# Reading a nanobody interface on a Flavobacterium thioredoxin family protein

The target is a thioredoxin family protein from Flavobacterium, and the sequence used here may be a single domain of it. The binder is a nanobody, a single antibody domain of 122 residues. Everything below, structures and outcomes alike, comes from computer models; no experiment has checked any of it.

Target sequence: MNKTLLFLLFIFSGYLHAQGVEWKTNINDAIVLSSKTRKPMLILFTANNLDRELQSQVFNTYDFTDWAKKEVILVRLDLSDSALDEQTKEDNMKLKNAFGVNQIPTVCYTKANFRNNKTTFQFMGKVIYDHKGLRSWMNQSENVLNHEEITD

Starting nanobody sequence: EVQLQASGGGFVQPGGSLRLSCAASGSISSIDAIGWFRQAPGKEREFVSAISTGRDRASYYADSVKGRFTISRDNSKNTVYLQMNSLRAEDTATYYCAPILILGGRPVYGYWGQGTQVTVSS

A model of the two together, with the target as the first chain:
């Protein structure tokens, strides 16, 4: 194997890192991972592609992607997704209503713990996009995420 | 969103009784049940009892409290009660009420609001 194989391995490795932002679409999968990794969930409630501006201006940026890999479990709950089974649609709507999400899109930050066959949620806060780009989004998100750590 | 507030704690002798209240603000139709949990100093929070928000009013109890505690719901006051009888020293804890969701057939427990202290001591 020669320089061509080395080059392909480098491209493949870079591809995996660039593709590494996975949005979970099932809350139960996200709960398990959040508990295991001790990372909060970033739960995006959306429908009818209404998150397109937030996606393009924030979520699809390199700086957000790099931050998200380290700091959160990404969850996208599309309330209009016809491919979801009925139980998943019901679960998504229950969660939306329980978090008091009254407009779309909205992000909820929540920490999940799984102990003794029990799952618990600690709701940390909501962020609604103010249309002011990545820096504003990150400031609001960090305020929500860091509030819990200050209460010691 | 549903906000829950626990109250009714106090100081009581062994064998005594207390009734805790969990007042809901907002629509409880957005959750599947309201549950009581307790945490003693140095211990993990544990499940005590729960009642369905549905018409069946199904109620559930931890083994340690069955026969001594009774959970009930008053729709007109949007309030859940925990009647605690035959109290023991090991029932001493901060009691919390919290919303419960059934997601994918599994209960998920929220911890919203402050607890109320129950102290059972001679």
């Amino acid at each position: 194997m020669n320089k061509t194989l080395l080059f392909l391995l480098f491209i493949f490795s870079g591809y995996l890192h660039a593709q590494g932002v996975e949005w979970k679409t099932n809350i139960n999968d996200a709960i398990v991972l959040s508990s295991k990794t001790r990372k909060p969930m970033l739960i995006l409630f959306t429908a009818n592609n209404l998150d397109r501006e937030l996606q393009s201006q924030v979520f699809n940026t390199y700086d957000f992607t790099d931050w998200a890999k380290k700091e959160v479990i990404l969850v996208r709950l599309d309330l209009s997704d016809s491919a979801l089974d009925e139980q998943t649609k019901e679960d998504n709507m229950k969660l939306k209503n329980a978090f008091g999400v009254n407009q779309i899109p909205t992000v909820c930050y929540t920490k999940a713990n799984f102990r003794n066959n029990k799952t618990t949620f600690q709701f940390m806060g909501k962020v609604i996009y103010d249309h002011k780009g990545l820096r504003s989004w990150m400031n609001q998100s960090e305020n929500v995420l860091n509030h819990e750590e200050i209460t010691d | 969103e549903v906000q829950l507030q626990a109250s009714g704690g106090g100081f009581v002798q062994p064998g005594g009784s207390l009734r805790l209240s969990c007042a809901a603000s907002g629509s409880i139709s957005s959750i599947d049940a309201i549950g009581w949990f307790r945490q003693a100093p140095g211990k993990e929070r544990e499940f005590v009892s729960a009642i369905s928000t549905g018409r069946d009013r199904a109620s559930y109890y931890a083994d340690s409290v069955k026969g001594r505690f009774t959970i009930s719901r008053d729709n007109s006051k949007n309030t859940v009660y925990l009647q605690m009888n035959s109290l023991r020293a090991e029932d001493t804890a901060t009691y919390y009420c919290a919303p419960i969701l059934i997601l994918g057939g599994r209960p998920v427990y929220g911890y919203w609001g402050q607890g109320t202290q129950v102290t059972v001591s001679s």

Residue numbers run sequentially along each chain. The nanobody meets the target in two areas. The first is helical and includes the target's I27, D91, K94, L95, N97 and A98. The second is a strand region running from R115 to F121.

In the starting model, CDR1 and the first half of CDR3 face the helices. The binder's S30 rests against the target's N97, and the binder's D32 forms a salt bridge with K94. In CDR3, L101 sits against A98 and L103 against D91, while I102 and G104 use their backbones to H-bond to K94 and D91. The later part of CDR3 runs along the strands: V108 packs against T119 and F121, and Y109 pairs backbone to backbone with those same residues while its side chain lies on K118. From the framework, E44 forms a salt bridge with R115 and an H-bond to N116, and R45 makes a backbone H-bond to K118.

Each step mutates the running best, which at first is this starting design. For each one, try to answer before reading on.

## I102→F

The binder's I102, in CDR3, reaches the target's K94 through a backbone H-bond. What happens when its branched aliphatic side chain becomes an aromatic ring?

Prediction: the mutant ranks about the same, so the running best stays as it is. F102 keeps the backbone H-bond to K94. Since the backbone makes this contact, the identity of the side chain probably matters little here.

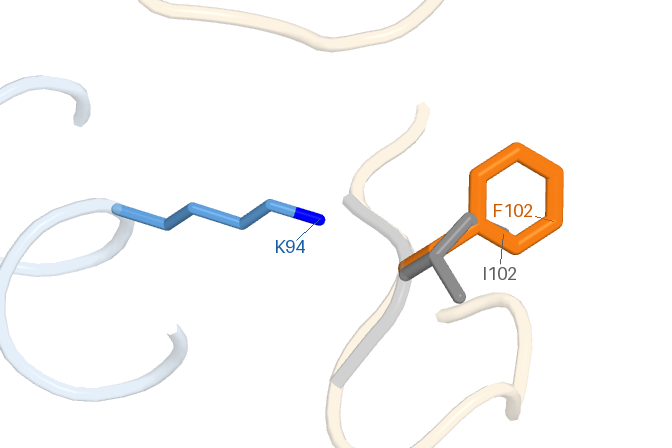
Close-up of I102→F on the binder, old side chain in gray and new one in orange, with the target's K94 in blue. Each close-up shows one of several predicted models, with close polar atoms joined by dashes; the text goes by what most predictions agree on, which may be fewer bonds.

## D32→N

The binder's D32, in CDR1, packs against the target's K94 and forms a salt bridge with it. Asparagine is nearly the same size but carries no charge. Is the shape enough?

Prediction: affinity falls sharply, and the mutation is dropped. The model no longer places N32 reliably against the target. The likely reason is the lost charge: a neutral amide cannot form a salt bridge with lysine.

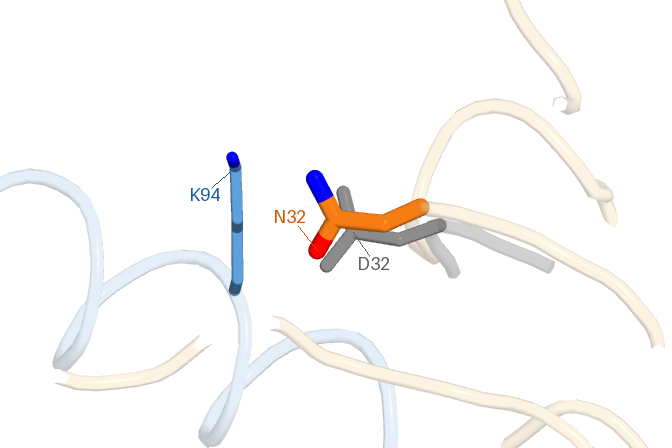
Close-up of D32→N on the binder, with the target's K94.

## G104→R

The binder's G104, in CDR3, has no side chain and makes a backbone H-bond to the target's D91. Arginine is long and positively charged, and D91 is negative. Does the opposite charge help?

Prediction: this mutant ranks far lower, and G104 stays. No dependable placement emerges for R104. Its charge should suit D91, so bulk is the likelier problem, with a long side chain forced in where there was none.

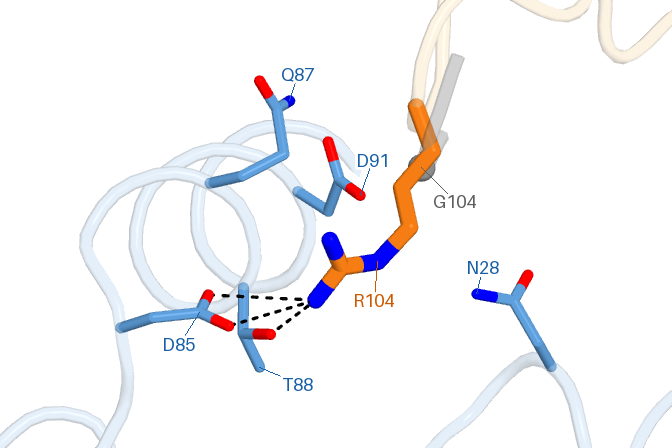
Close-up of G104→R on the binder, with the target's N28, D85, Q87, T88 and D91.

## G110→L and Y111→G

These neighbors sit at the end of CDR3, and each makes only slight contact with the target's F121. The paired mutations move the bulk from position 111 to position 110. Which arrangement suits F121 better?

Prediction: the pair ranks higher and becomes the running best. L110 now packs against F121, while G111 still only grazes it. A greasy leucine against an aromatic ring is a plausible source of the gain, but the two mutations came together, so neither can be credited alone.

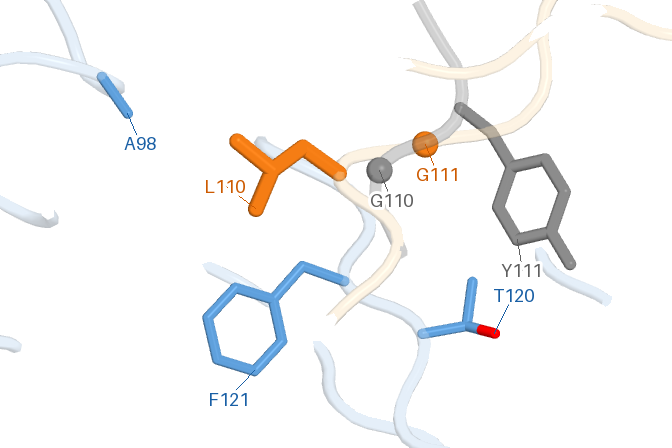
Close-up of G110→L and Y111→G on the binder, with the target's A98, T120 and F121.

## Y109→M

In the running best, the binder's Y109 lies along the target's K118 and T120, and its backbone pairs with T119 and F121. Methionine is flexible and unbranched, and it has neither ring nor hydroxyl. Does the strand contact survive the exchange?

Prediction: predicted affinity rises, and M109 is carried forward. Its listed contacts match those of Y109, backbone pairing included. They therefore don't explain the gain; a flexible side chain may simply settle better over K118 and T120.

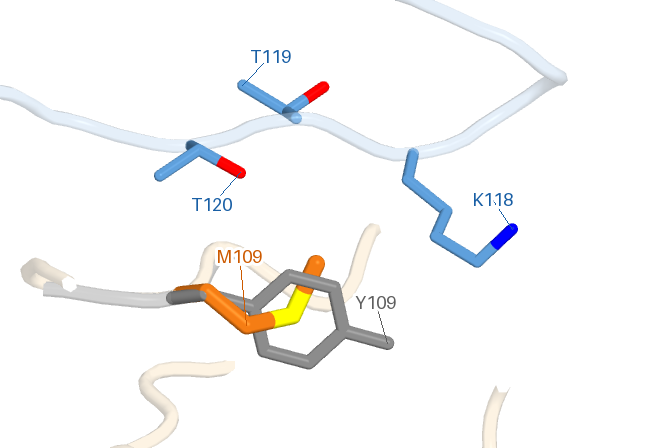
Close-up of Y109→M on the binder, with the target's K118, T119 and T120.

## S30→T, R57→Y, I102→F and R106→Q

Four mutations arrive together. The binder's S30 packs against the target's N97, and I102 holds K94 through its backbone. R57, in CDR2, has no lasting contact with the target, and R106, in CDR3, only brushes T119. What does the set do as a whole?

Prediction: the set ranks higher, and all four mutations join the running best. T30 still packs against N97, F102 keeps its backbone H-bond, and neither Y57 nor Q106 holds a steady target contact. Elsewhere, the binder's E1 gains backbone pairing with A98 and F37 packs against K118, while E44 loses its H-bond to N116. The improvement may come from these indirect shifts, but it cannot be assigned to any one mutation. I102→F made no difference by itself in the starting design.

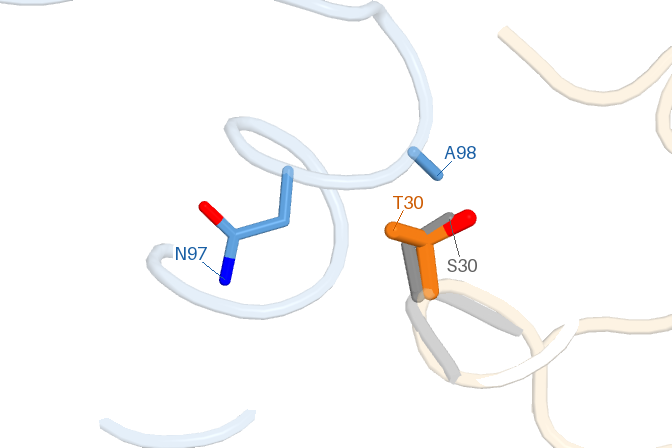
Close-up of S30→T on the binder, with the target's N97 and A98.

## T30→A, F102→W, L103→F and L110→F

In the running best, the binder's T30 packs against the target's N97, and F102 holds K94 by its backbone. L103 sits among I27, D91 and F121, and L110 lies on F121. Here one side chain shrinks and three become large aromatics. Does the added surface pay?

Prediction: far lower in rank, so none of the four is kept. F110 does spread over L95, A98, F99 and F121, and F103 reaches L95. But F103 leaves F121, A30 loses N97, and W102 gives up its backbone H-bond for light contact with D91 and K94. The binder's E1 also lets go of A98 and K126. Crowding by the bulky rings is a reasonable guess, though the mutations cannot be separated.

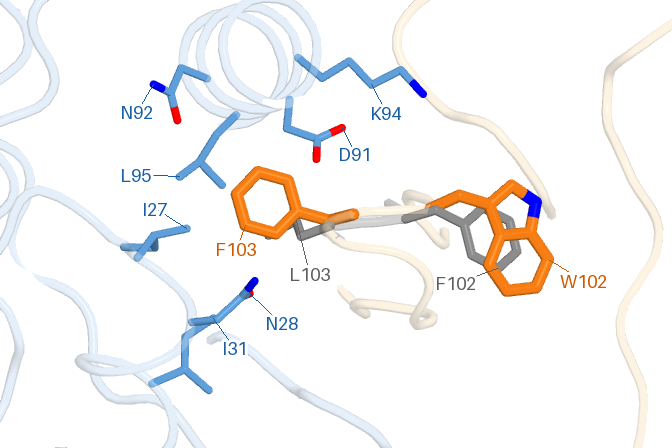
Close-up of F102→W and L103→F on the binder, with the target's I27, N28, I31, D91, N92, K94 and L95.

## T30→G

This step tests position 30 alone. The binder's T30 rests on the target's N97, and glycine removes the side chain entirely. How much does that small contact matter?

Prediction: the mutant ranks lower, and T30 stays. G30 no longer packs against N97 and makes only slight contact with K94. The neighboring L101 also loses its packing on A98. With no side chain, there is probably too little here to fill the space beside N97.

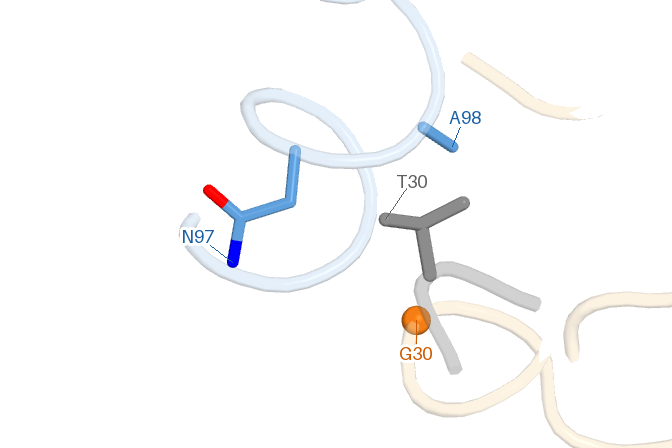
Close-up of T30→G on the binder, with the target's N97 and A98.

## L101→F and G104→F

The binder's L101 packs against the target's K94, L95 and A98, while G104 makes its backbone H-bond to D91. Both positions now receive a phenyl ring. Can the loop take them?

Prediction: predicted affinity drops a long way, and the running best is unchanged. F104 keeps its H-bond and adds packing on I27, D91 and L95, yet the whole binding pose shifts. F101 keeps only A98, T30 leaves N97, and E1 loses both A98 and K126. Added bulk probably pushes the loop out of place, so new contacts at one position cost older ones elsewhere.

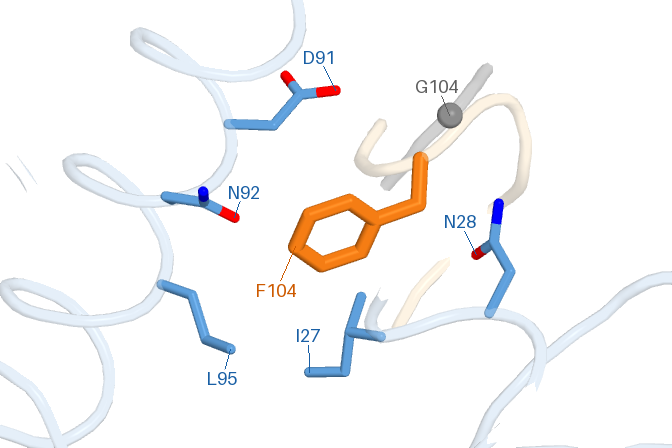
Close-up of G104→F on the binder, with the target's I27, N28, D91, N92 and L95.

## T30→Y, L101→F, G104→Q and L110→I

The old contacts are T30 on the target's N97, L101 on K94, L95 and A98, G104 by its backbone to D91, and L110 on F121. The new side chains are mostly larger, and Q104 could form an H-bond of its own. Do more contacts mean a better binder?

Prediction: no, the design ranks far lower and is set aside. Locally the contacts look richer: Y30 adds A98, F101 keeps all its partners, Q104 adds a side-chain H-bond to D91, and I110 reaches A98 and F99. Against that, E1 loses A98 and K126, and F37 loses K118. The contacts don't settle which mutation does the damage; strain from the added bulk is one possibility.

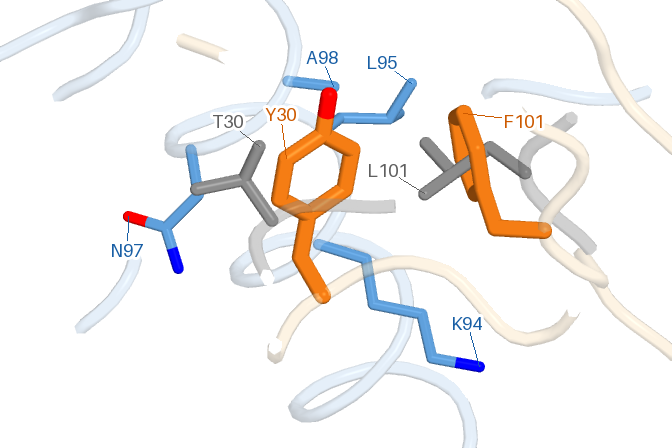
Close-up of T30→Y and L101→F on the binder, with the target's K94, L95, N97 and A98.

## L101→F and L103→D

The binder's L101 packs on the target's K94, L95 and A98, and L103 nestles among I27, D91 and F121. This step enlarges the first and puts a negative charge at the second. Will the charge be tolerated?

Prediction: a large fall in rank, with both leucines retained. Neither new residue finds a reliable place in the model. An acid at 103 would sit near the acidic D91 and beside greasy I27 and F121, which is likely unfavorable, although F101 may share the blame.

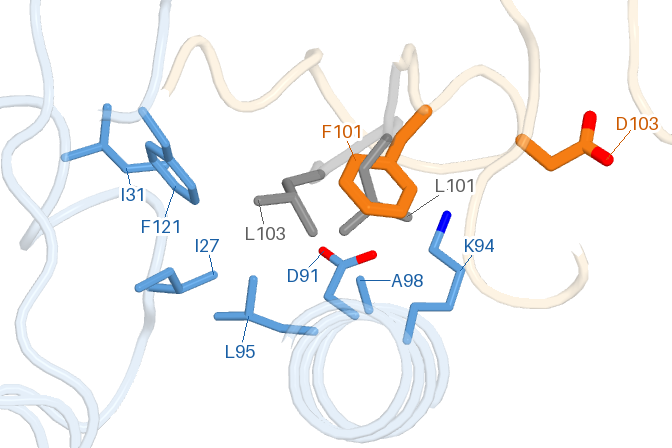
Close-up of L101→F and L103→D on the binder, laid onto the earlier design's pose, with the target's I27, I31, D91, K94, L95, A98 and F121.

## P107→R

The binder's P107, in CDR3, makes only slight contact with the target's T119. Arginine is longer, charged and far less rigid. Is this a free spot for a new contact?

Prediction: it ranks lower, so P107 remains. R107 makes only light contact with K118 and T119. Q106 gains H-bonds to N28 and T119, but E1 loses A98, E44 loses N116 and R45 loses its backbone H-bond to K118. Placing one positive charge near another, K118, is a likely cause.

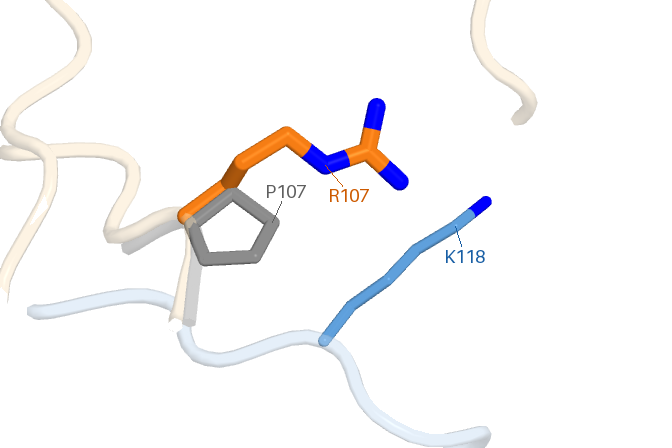
Close-up of P107→R on the binder, with the target's K118.

## T30→H, L103→F, G104→S and G111→S

The binder's T30 touches the target's N97, L103 packs on I27, D91 and F121, and G104 holds D91 by its backbone. G111 only skims T120 and F121. Can modest polar changes and one ring coexist here?

Prediction: predicted affinity falls heavily, and the running best stands. H30 still packs on N97, and S111 gains backbone pairing with F121. F103 trades F121 for L95, and S104 still H-bonds to D91, but no longer through its backbone. E1 and F37 lose their contacts as well. Disturbed packing around 103 and 104 is plausible, but the set cannot be divided.

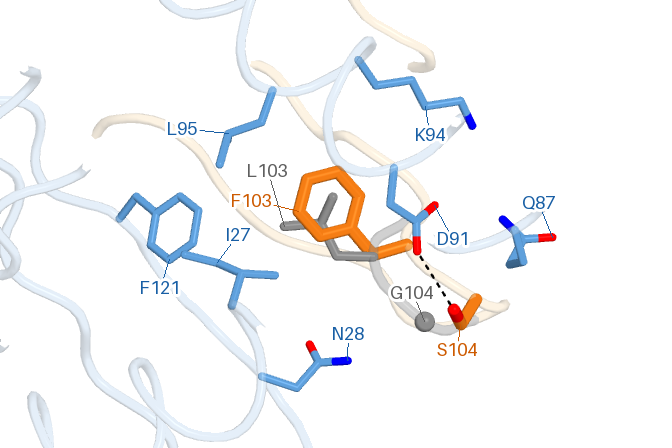
Close-up of L103→F and G104→S on the binder, with the target's I27, N28, Q87, D91, K94, L95 and F121.

## L101→W

Here position 101 changes alone. The binder's L101 packs on the target's K94, L95 and A98, and tryptophan is the largest side chain available. Does it cover more of the helix?

Prediction: the mutant ranks far lower, and L101 is kept. W101 holds only A98. P107 and L110 gain contacts with the strand region and F99, but T30 leaves N97 and E1 loses A98 and K126. Tryptophan is probably too big for a space that leucine fills.

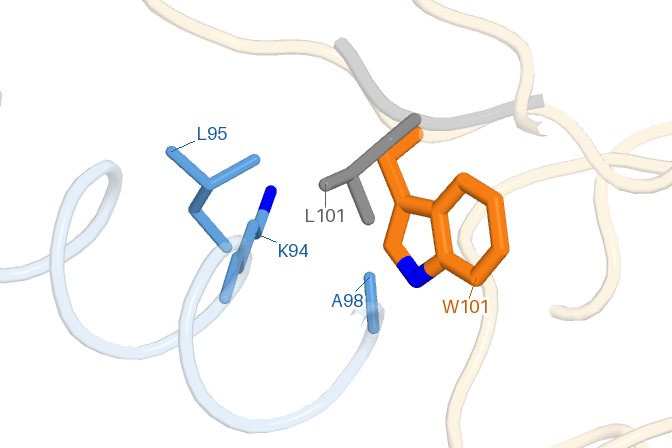
Close-up of L101→W on the binder, with the target's K94, L95 and A98.

## T30→G and M109→Y

The binder's T30 packs on the target's N97. M109 lies on K118 and T120, with backbone pairing to T119 and F121. This step removes the first side chain and restores the starting tyrosine at the second. What do the two do together?

Prediction: lower in rank, and neither is adopted. G30 makes only slight contacts, Y109 keeps its backbone pairing and K118 but not T120, and E1 loses its salt bridge with K126. The result agrees with the earlier steps, where T30→G alone ranks lower and Y109→M ranks higher, though the shares cannot be split.

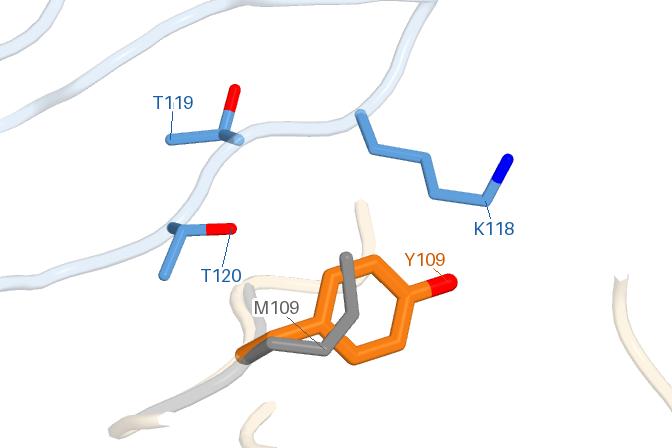
Close-up of M109→Y on the binder, with the target's K118, T119 and T120.

## F102→I and G111→Y

The binder's F102 holds the target's K94 by its backbone, and G111 grazes T120 and F121. Both positions now return to their starting residues. Does going back cost anything?

Prediction: yes, the double mutant ranks lower and the running best holds. I102 keeps its H-bond and Y111 touches F121 only lightly, while E1, F37 and E44 lose contacts with A98, K118 and N116. Isoleucine and phenylalanine ranked alike at 102 in the starting design, so the bulky Y111 is the likelier culprit, though this pair doesn't prove it.

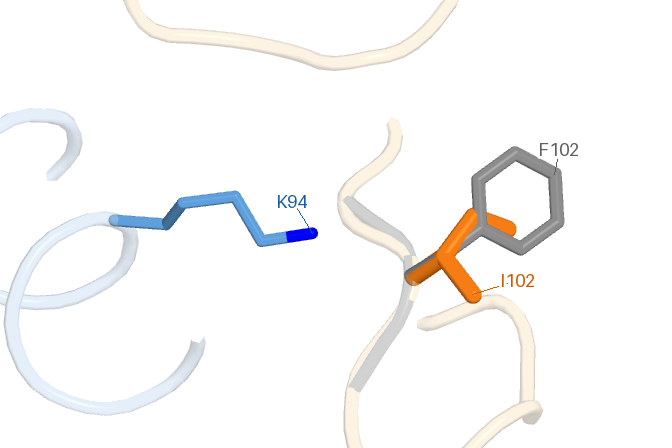
Close-up of F102→I on the binder, with the target's K94.

## L101→V and L103→Y

The binder's L101 covers the target's K94, L95 and A98, and L103 packs on I27, D91 and F121. One side chain now shrinks, and the other gains a ring and a hydroxyl. Can a new polar contact make up for a smaller greasy one?

Prediction: predicted affinity falls, and both leucines stay. Y103 gains packing and an H-bond with N92 but leaves F121, and V101 barely meets A98. E1, F37 and E44 lose contacts too. Valine is probably too short to cover what leucine covers, but the effect of Y103 is mixed in.

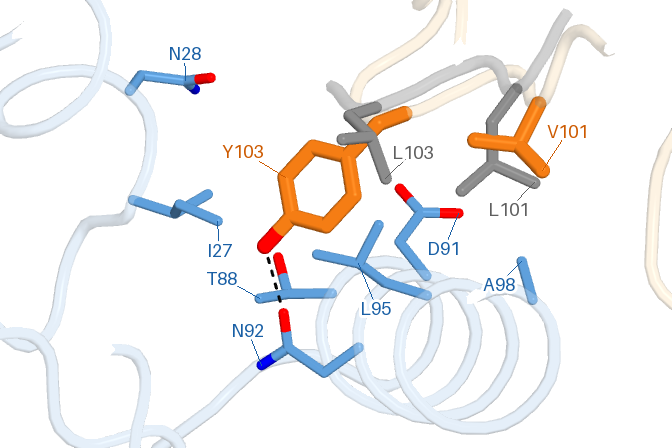
Close-up of L101→V and L103→Y on the binder, with the target's I27, N28, T88, D91, N92, L95 and A98.

## F102→Y

The binder's F102 makes its backbone H-bond to the target's K94. Tyrosine adds only a hydroxyl to the ring. Is there anything for it to find?

Prediction: no real change in rank, so F102 stays. Y102 keeps the same backbone H-bond and gains no other listed contact. The hydroxyl apparently has no partner within reach on the target.

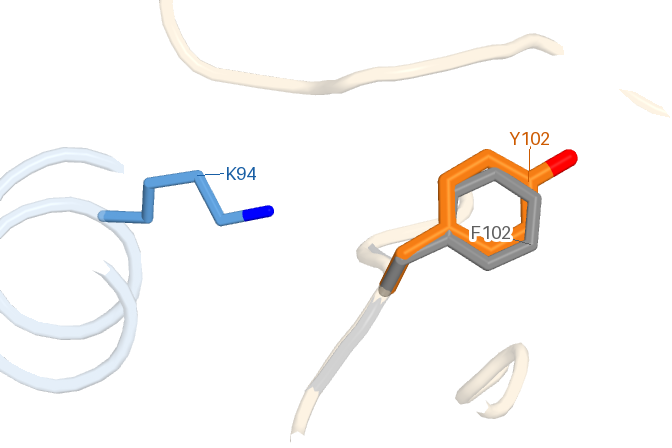
Close-up of F102→Y on the binder, with the target's K94.

## The final design

The last running best is the overall best, and it ranks far higher than the starting design. It carries S30→T, R57→Y, I102→F, R106→Q, Y109→M, G110→L and Y111→G.

Final nanobody sequence: EVQLQASGGGFVQPGGSLRLSCAASGSISTIDAIGWFRQAPGKEREFVSAISTGRDYASYYADSVKGRFTISRDNSKNTVYLQMNSLRAEDTATYYCAPILFLGGQPVMLGWGQGTQVTVSS

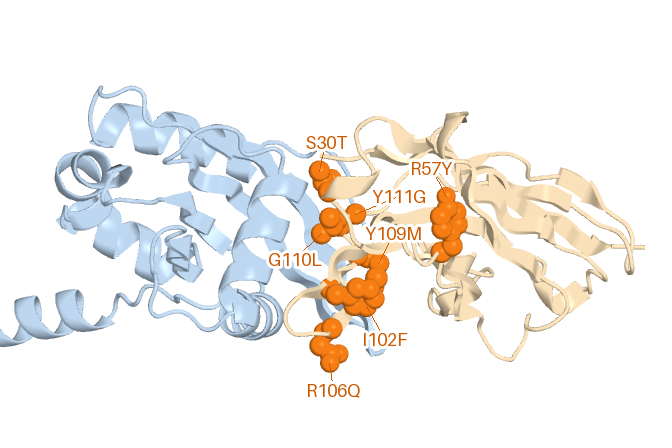
The whole final complex, target in pale blue and binder in pale orange, with the side chains that differ from the start shown as orange spheres.

## What this target wants from a binder

On the helical side, the predictions favor an acid at binder position 32 to meet the target's K94; the neutral look-alike ranks far lower. Position 101 favors leucine, which covers K94, L95 and A98. Tryptophan alone is far worse there, and phenylalanine and valine appear only in sets that rank lower. Leucine also looks best at 103, among I27, D91 and F121, though every alternative there was tested alongside other mutations.

Position 104 favors glycine, whose backbone reaches D91. Arginine alone is strongly disfavored, and the sets with phenylalanine, glutamine or serine all rank far lower. Position 102 is more forgiving: isoleucine, phenylalanine and tyrosine all keep the backbone H-bond to K94. At position 30, a small side chain such as threonine suits N97, and removing it costs predicted affinity.

Along the strands, methionine at 109 is favored over tyrosine on K118 and T120. Leucine at 110 with glycine at 111 suits F121 as a pair. Proline at 107 is better left alone than replaced by arginine near K118. The framework contacts from E44 to R115 and from R45 to K118 belong to the final interface, but neither residue was ever mutated, so their importance is untested.

The broader lesson is to avoid bulk in the tight stretch from 101 to 104, and not to judge a mutation by its new contacts alone. Several mutants gain local contacts and still rank lower, often as E1 at the far end of the binder loses its hold on A98 or K126.